Side chain by side chain: a minibinder for a Streptomyces SRPBCC protein

The target was an SRPBCC family protein from an unclassified Streptomyces: MGTVHAKASGSASAQLVWERYAVYRHWAQWAPQITAVDAPGERIAPGARGTVSSWFGVTVRFRIDDVDETGHTWSWQVRLGPLKVRLLHAVTPTAEGALTTLTLRGPWIVIAPYTPLARLALRRLVRGGRSALPGR

The starting design was a three-helix minibinder of 81 residues: EKKLAEEEEEKEELLRILKKIFLRMYEEFKEVVEEESEGDSDDAEEDERILREFEAFMEALLSGGPGDYDFEFFLRFFEEQ

Here is the predicted structure of the unmutated complex.
Amino acid sequence: MGTVHAKASGSASAQLVWERYAVYRHWAQWAPQITAVDAPGERIAPGARGTVSSWFGVTVRFRIDDVDETGHTWSWQVRLGPLKVRLLHAVTPTAEGALTTLTLRGPWIVIAPYTPLARLALRRLVRGGRSALPGR
Amino acid sequence: EKKLAEEEEEKEELLRILKKIFLRMYEEFKEVVEEESEGDSDDAEEDERILREFEAFMEALLSGGPGDYDFEFFLRFFEEQ
């Protein structure tokens, strides 16, 4: 079991980044590996369970643990067979937009190689001007 | 002892599955990064650098023999810039 961190900063506002995390249908817009999310409701909520599907046929199960809509933090767990990874996300406003962080806890064989791919996804998450939510 | 041998077999099988999954994920991210480069994105250079780090990791992983790596290898590989 291990712990690794990833982060990204960009020009999207903290509120925009939070909506991209919190609303399931946005996940596929910033995480290229995702084709579909099947979960109850439109937004993450404590205790919600669902699945994430990928282009290459892999489906992982997830459970949302904590959600702090005001503090812009949330945590969840994903499973692929016997492998379980815990994820903790945070969003912080910055002068240029937002900083997001991700803490991964799980087996080293999963979290270590996943980290650079997670960084790429987080960098897409914080980009301004590409949101499905209109800005001015 | 018998359970230890079964755990080692399970770890080897999981590693094989994970290599396949990571290779497929790499291909999806590669396509996205290549599209960014063609679109003249300001972020493309850093994304290409991150992707090259993962490529180097995958090349090292695929060219190494069984047991040539451990968790400290993986961690060090991704912490270096």

The site centered on a helical stretch of the target, largely hydrophobic from Trp108 through Ile109, Pro113, Tyr114 and Leu117 to Leu120. The target's Pro32, Trp55, Phe56 and Leu83 widened this surface, while its Arg119, Arg123, Arg124 and Arg127 made one end positively charged. All structures and binding effects described here were computed, not measured. Each variant was compared with the parent sequence, meaning the best design up to that point.

The first mutation, Phe71→Lys, replaced a ring in the binder's third helix that rested against target Trp108. The variant was predicted to outperform the starting design and became the parent sequence. Lys71 still lay against the tryptophan, and binder Ile21 and Phe57 gained contacts with target Phe56 and Ala112, respectively. Lysine may suit this spot because its carbon chain can cover a ring while its charge stays in water.

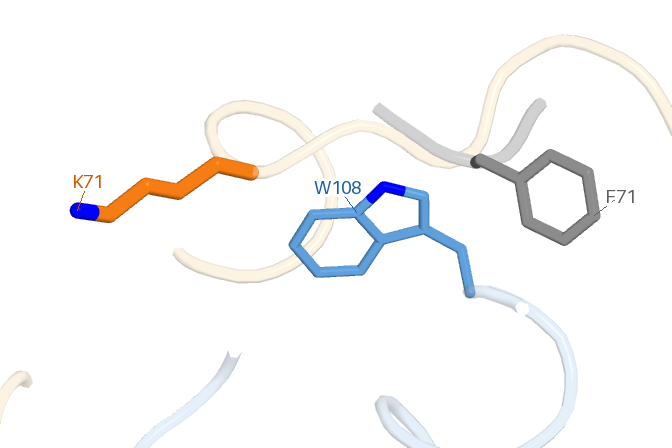
Phe71→Lys beside target Trp108, with the old side chain in gray, the new one in orange and the target in blue. In every panel, a dashed line is a polar contact in that particular model; the text follows the consensus of the predictions, so the two can differ.

Leu14→Arg changed a first-helix residue that touched target Leu83. It was predicted to be strongly detrimental to binding and was dropped. The arginine only grazed target Pro82 and Leu83, suggesting that a long, charged side chain was a poor substitute on this nonpolar patch.

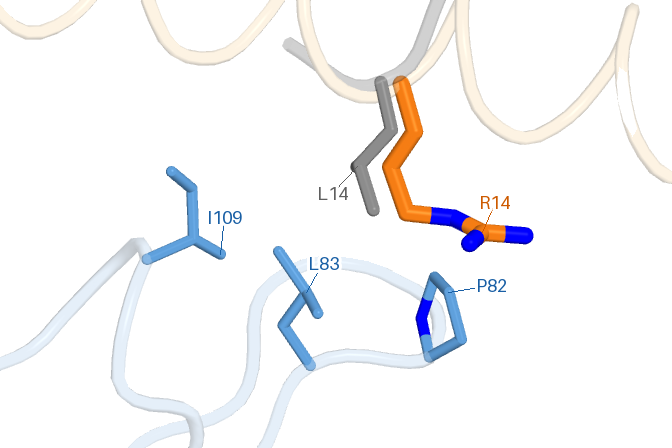
Leu14→Arg with target Pro82, Leu83 and Ile109.

Phe22→Met altered a first-helix ring nestled against target Val110, Pro113 and Tyr114. The computed effect on binding was detrimental, so the parent sequence stayed. Met22 kept the proline and tyrosine contacts but lost the valine, probably because a slender, flexible chain covered less surface than the ring.

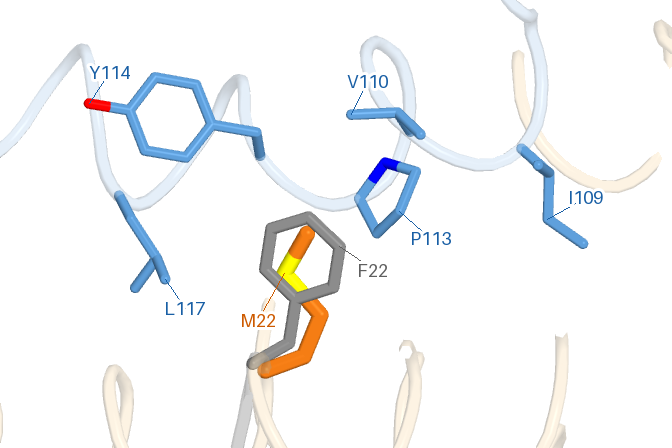
Phe22→Met with target Val110, Pro113 and Tyr114.

Phe22→Asn + Glu36→Trp + Tyr69→Leu changed that same ring, a glutamate paired with target Arg124 and Arg127, and a loop tyrosine lying on target Ile109. The parent sequence remained the better predicted binder by far. The variant could not be placed reliably on the target, so its contacts were unknown. Removing two aromatic rings and an acidic partner together may have cost too much.

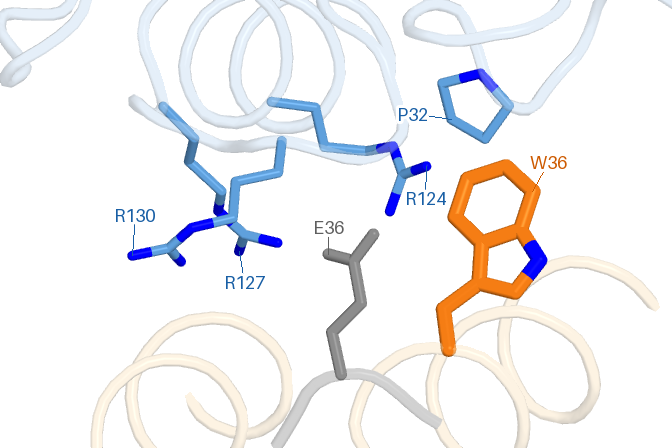
Glu36→Trp with target Pro32, Arg124 and Arg127.

Asp43→Ala + Phe57→Tyr modified the second helix. Asp43 had made a salt bridge and a backbone hydrogen bond with target Arg123, while Phe57 touched target Ala112 and Pro113. The pair was predicted to benefit binding and was carried forward. Ala43 kept the backbone bond without the salt bridge, and Tyr57 kept both neighbors, so the contacts offered no clear reason for the gain.

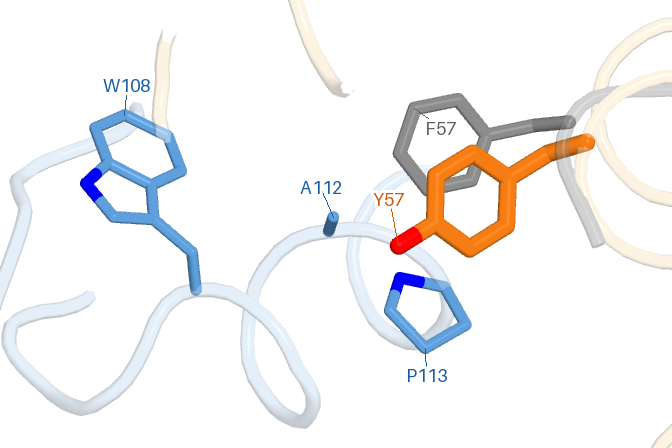
Phe57→Tyr with target Trp108, Ala112 and Pro113.

Phe22→Leu returned to the ring spanning target Val110, Pro113 and Tyr114. Its modelled effect on binding was unfavorable, and Phe22 stayed. Leucine reached only the proline. As with methionine, hydrophobicity alone seemed unable to replace a broad, flat ring.

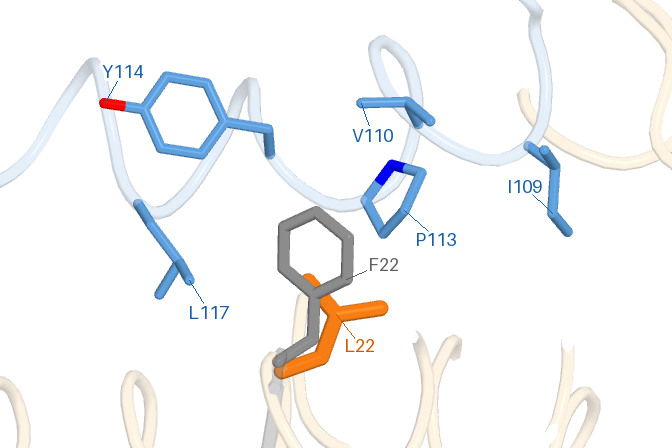
Phe22→Leu with target Val110, Pro113 and Tyr114.

Next came Asp47→Glu + Tyr57→Phe + Asp70→Ala. Asp47, in the second helix, touched target Leu120 and paired with Arg123 and Arg127. Tyr57 lay on target Ala112 and Pro113, and the loop residue Asp70 brushed target Trp108. The parent sequence was expected to bind far better and was retained. No dependable binding arrangement emerged, leaving the responsible mutation unclear.

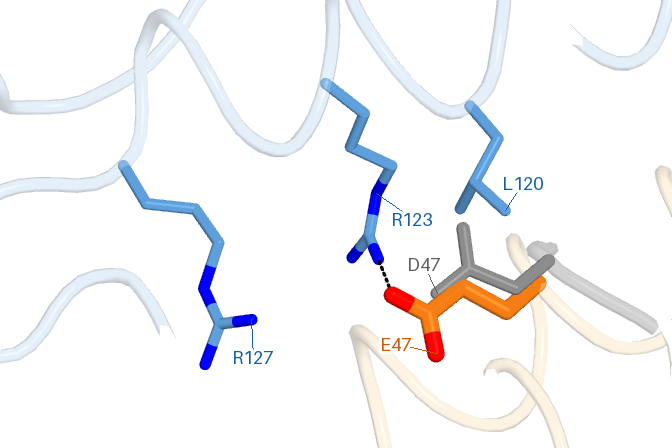
Asp47→Glu with target Leu120, Arg123 and Arg127.

Tyr69→Phe removed the hydroxyl from the loop residue resting on target Ile109. It was predicted to harm binding severely and was discarded. Phe69 still touched the isoleucine, so the contacts did not explain the loss. The hydroxyl may have helped organize the binder's own loop.

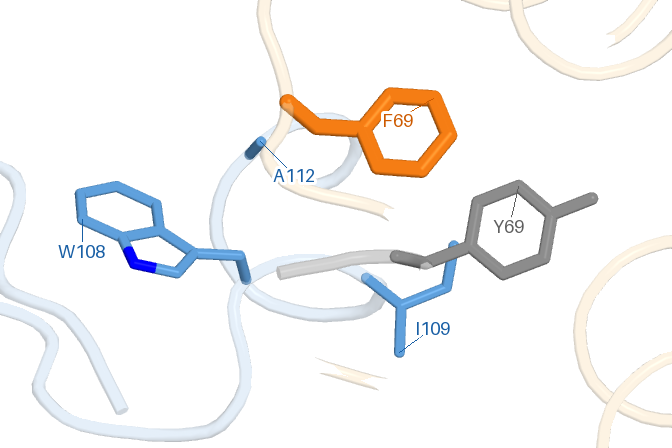
Tyr69→Phe with target Trp108, Ile109 and Ala112.

Arg24→Tyr + Glu53→Asp + Asp70→Met changed residues that, respectively, leaned on target Phe56, paired with target Arg119 and skimmed target Trp108. The computed effect on binding was strongly detrimental, and none was kept. The variant had no trustworthy placement on the target. A shorter acid at position 53 might have struggled to reach its arginine, but that mutation was not tested alone.

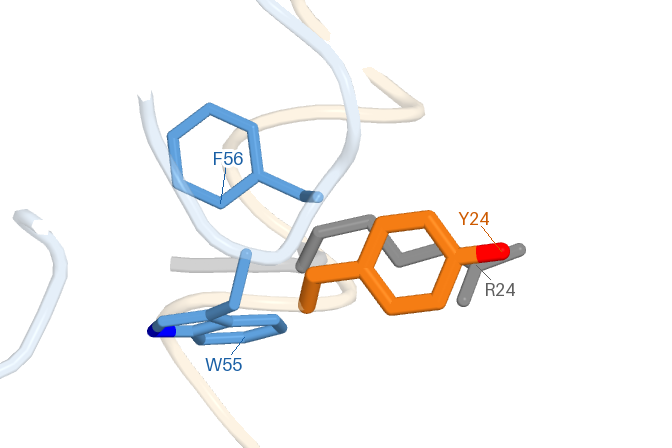
Arg24→Tyr with target Trp55 and Phe56.

Phe29→Met replaced a first-helix ring set between the target's loop residues Pro32 and Gln33 and its helical Leu117, Leu120 and Ala121. The parent sequence stayed, as much the better predicted binder. Met29 held only the two leucines. The ring's value probably lay in spanning both loop and helix.

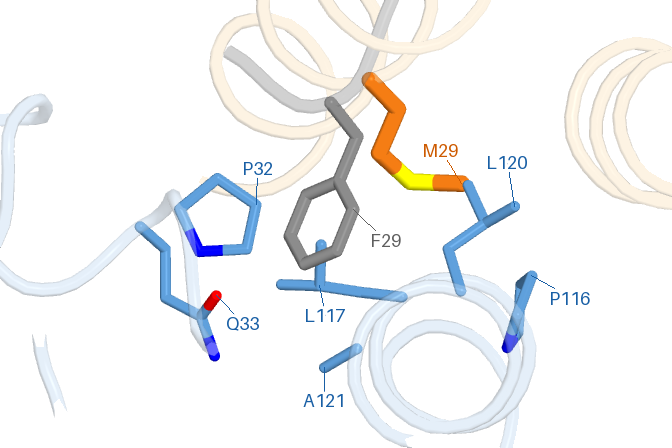
Phe29→Met with target Pro32, Gln33, Leu117, Leu120 and Ala121.

Ala43→Asp restored the original residue where alanine made only a backbone hydrogen bond with target Arg123. The reversal was predicted to weaken binding, so Ala43 remained. The salt bridge returned, while binder Phe74 gained target Ile109 and binder Phe78 lost target Pro116. This comparison isolated a benefit from alanine, at least alongside Tyr57. Its preference for helices, or the cost of stripping water from aspartate, may have outweighed the charge pair.

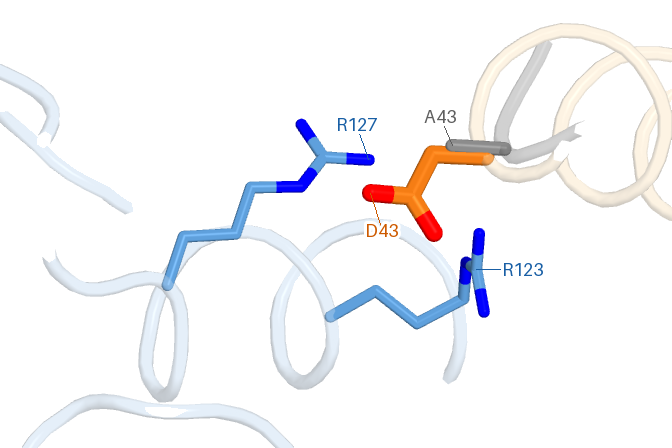
Ala43→Asp with target Arg123 and Arg127.

Glu28→Asp + Phe54→Tyr + Lys71→Thr involved all three helices. Glu28 had touched target Trp55, Phe54 had covered target Pro113, Pro116 and Leu117, and Lys71 had lain on target Trp108. The modelled effect on binding was very unfavorable, and the set was dropped. Tyr54 kept its neighbors, but Asp28 made only glancing contacts and Thr71 had no lasting partner. Binder Tyr69 also left target Ile109, among other shifts. Lost reach at positions 28 and 71 plausibly contributed, as could a new hydroxyl on a nonpolar surface.

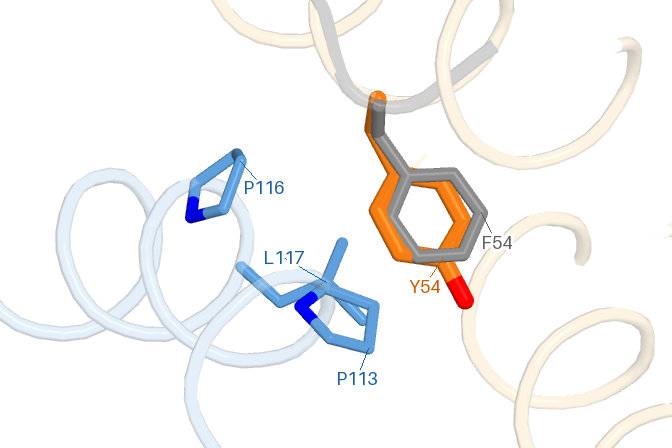
Phe54→Tyr with target Pro113, Pro116 and Leu117.

Ile21→Met + Val33→Ala + Lys71→Arg changed an isoleucine on target Phe56 and Val58, a valine just reaching target Leu120, and the lysine on target Trp108. The parent sequence was predicted to bind better and was kept. Met21 added target Leu80, Arg71 stayed on the tryptophan, and Ala33 fell out of contact. The extra reach apparently did not offset costs somewhere in the set.

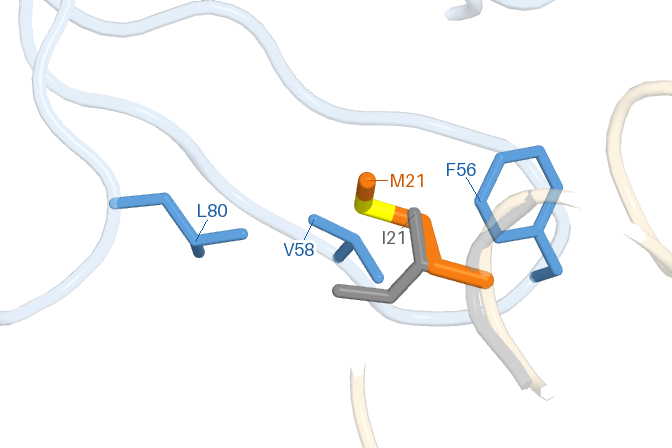
Ile21→Met with target Phe56, Val58 and Leu80.

Ile21→Phe + Asp47→Glu + Lys71→Asn altered the same isoleucine and lysine, plus the aspartate paired with target Arg123 and Arg127. The combination was predicted to be highly detrimental to binding and was set aside. Yet Phe21 added target Leu80, Glu47 kept its salt bridges, and Asn71 formed a hydrogen bond with target Trp108. These contacts did not account for the result. Glu47 had now appeared in two poor variants, which made it a suspect without proving it responsible.

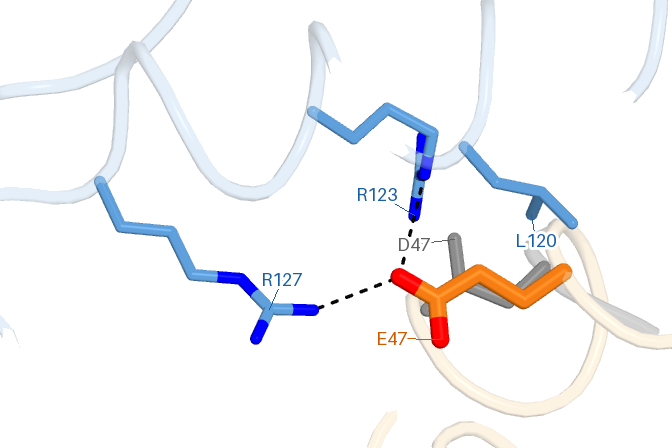
Asp47→Glu with target Leu120, Arg123 and Arg127.

Phe22→Tyr + Tyr26→His changed the ring on target Val110, Pro113 and Tyr114, and a residue one turn along that lightly touched target Leu117. The computed effect on binding was severely detrimental, leaving the parent sequence in place. The variant's position on the target was uncertain. A hydroxyl at position 22 may have been hard to accommodate, although the histidine could also have been responsible.

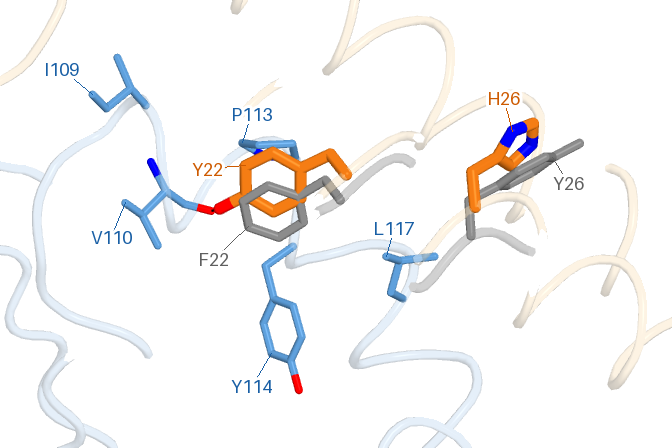
Phe22→Tyr + Tyr26→His with target Val110, Pro113, Tyr114 and Leu117.

Arg24→Tyr + Glu36→Asp + Asp42→Glu changed the arginine on target Phe56, the glutamate paired with target Arg124 and Arg127, and a second-helix residue with no regular target partner. The variant was predicted to outperform the parent sequence and replaced it. Tyr24 lay against target Phe56, Asp36 kept the salt bridges and also pressed against target Arg127, and Glu42 remained unengaged. Elsewhere, some nonpolar contacts were gained and others lost. Ring-to-ring packing and a more compact acid may have helped, though no single mutation could be credited. Tyr24 had also appeared in a rejected set, a reminder that a poor combination need not rule out each member.

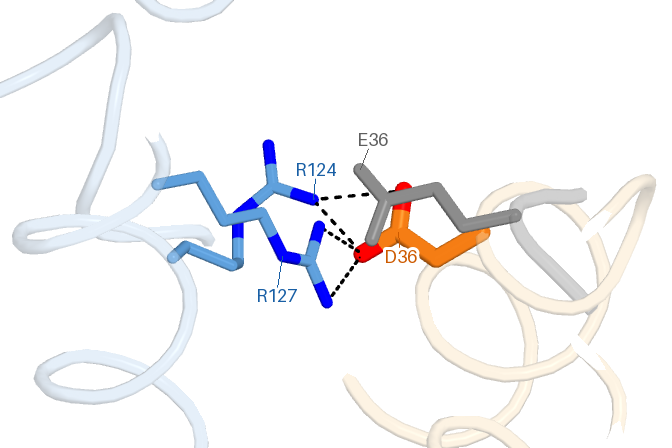
Glu36→Asp with target Arg124 and Arg127.

Lys3→Val + Ile50→Leu + Leu61→Met changed a lysine outside the interface and two second-helix residues: Ile50 on target Pro116, Arg119 and Leu120, and Leu61 on target Ile109. The set was predicted to weaken binding greatly and was not adopted. Leu50 lost the proline, Met61 merely brushed target Pro113, and binder Glu53 lost its salt bridge with target Arg119. Even these conservative hydrophobic swaps may have disturbed how the helix sat.

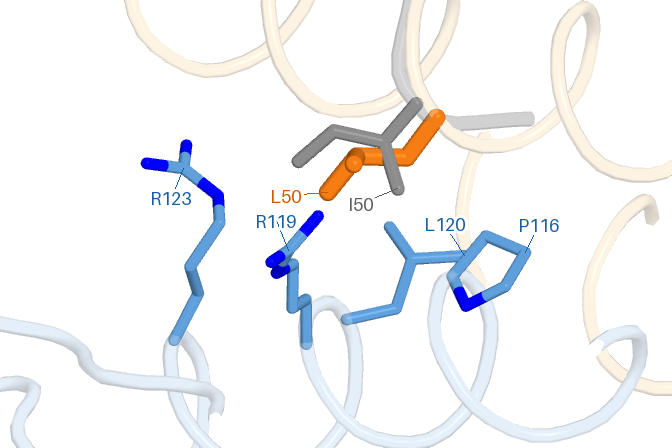
Ile50→Leu with target Pro116, Arg119, Leu120 and Arg123.

The best design overall carried Arg24→Tyr + Glu36→Asp + Asp42→Glu + Asp43→Ala + Phe57→Tyr + Phe71→Lys. It was predicted to bind far better than the starting design, with a confidently modelled interface.

Its sequence was: EKKLAEEEEEKEELLRILKKIFLYMYEEFKEVVEEDSEGDSEAAEEDERILREFEAYMEALLSGGPGDYDKEFFLRFFEEQ

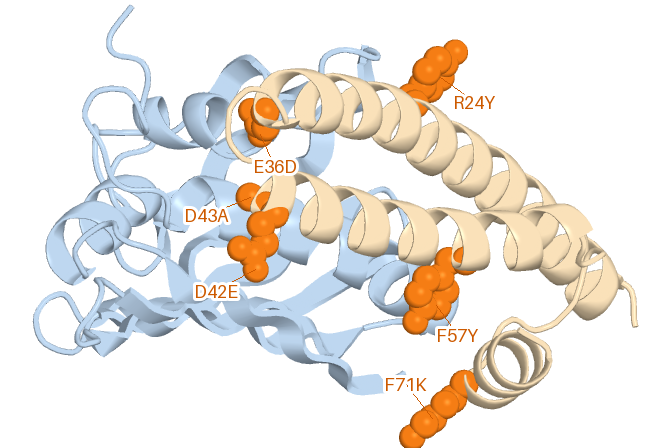
The final complex, with the target in pale blue, the binder in pale orange and the side chains that differ from the start as orange spheres.

For this target, the predictions favored a closely fitted hydrophobic face with acidic residues at one end. The clearest preferences in the binder came from single mutations: phenylalanine at 22 over target Val110, Pro113 and Tyr114, phenylalanine at 29 between the target's loop and helix, leucine at 14 by target Leu83, and tyrosine at 69 on target Ile109. Lysine at 71 did better than phenylalanine beside target Trp108. Binder Ile21, Tyr24, Ile50, Phe54 and Tyr57 extended this face, though they were changed only in combinations, and binder Leu18 and Met25 contributed contacts but were never varied.

Against the target's arginines, the favored design placed Asp36, Asp47 and Glu53, yet alanine beat aspartate at 43, so an additional salt bridge was not automatically a gain. The predictions argued against replacing the binder's rings at 22 and 29 with nonaromatic side chains, putting arginine at 14, removing the hydroxyl at 69, or assuming that more contacts meant a better design.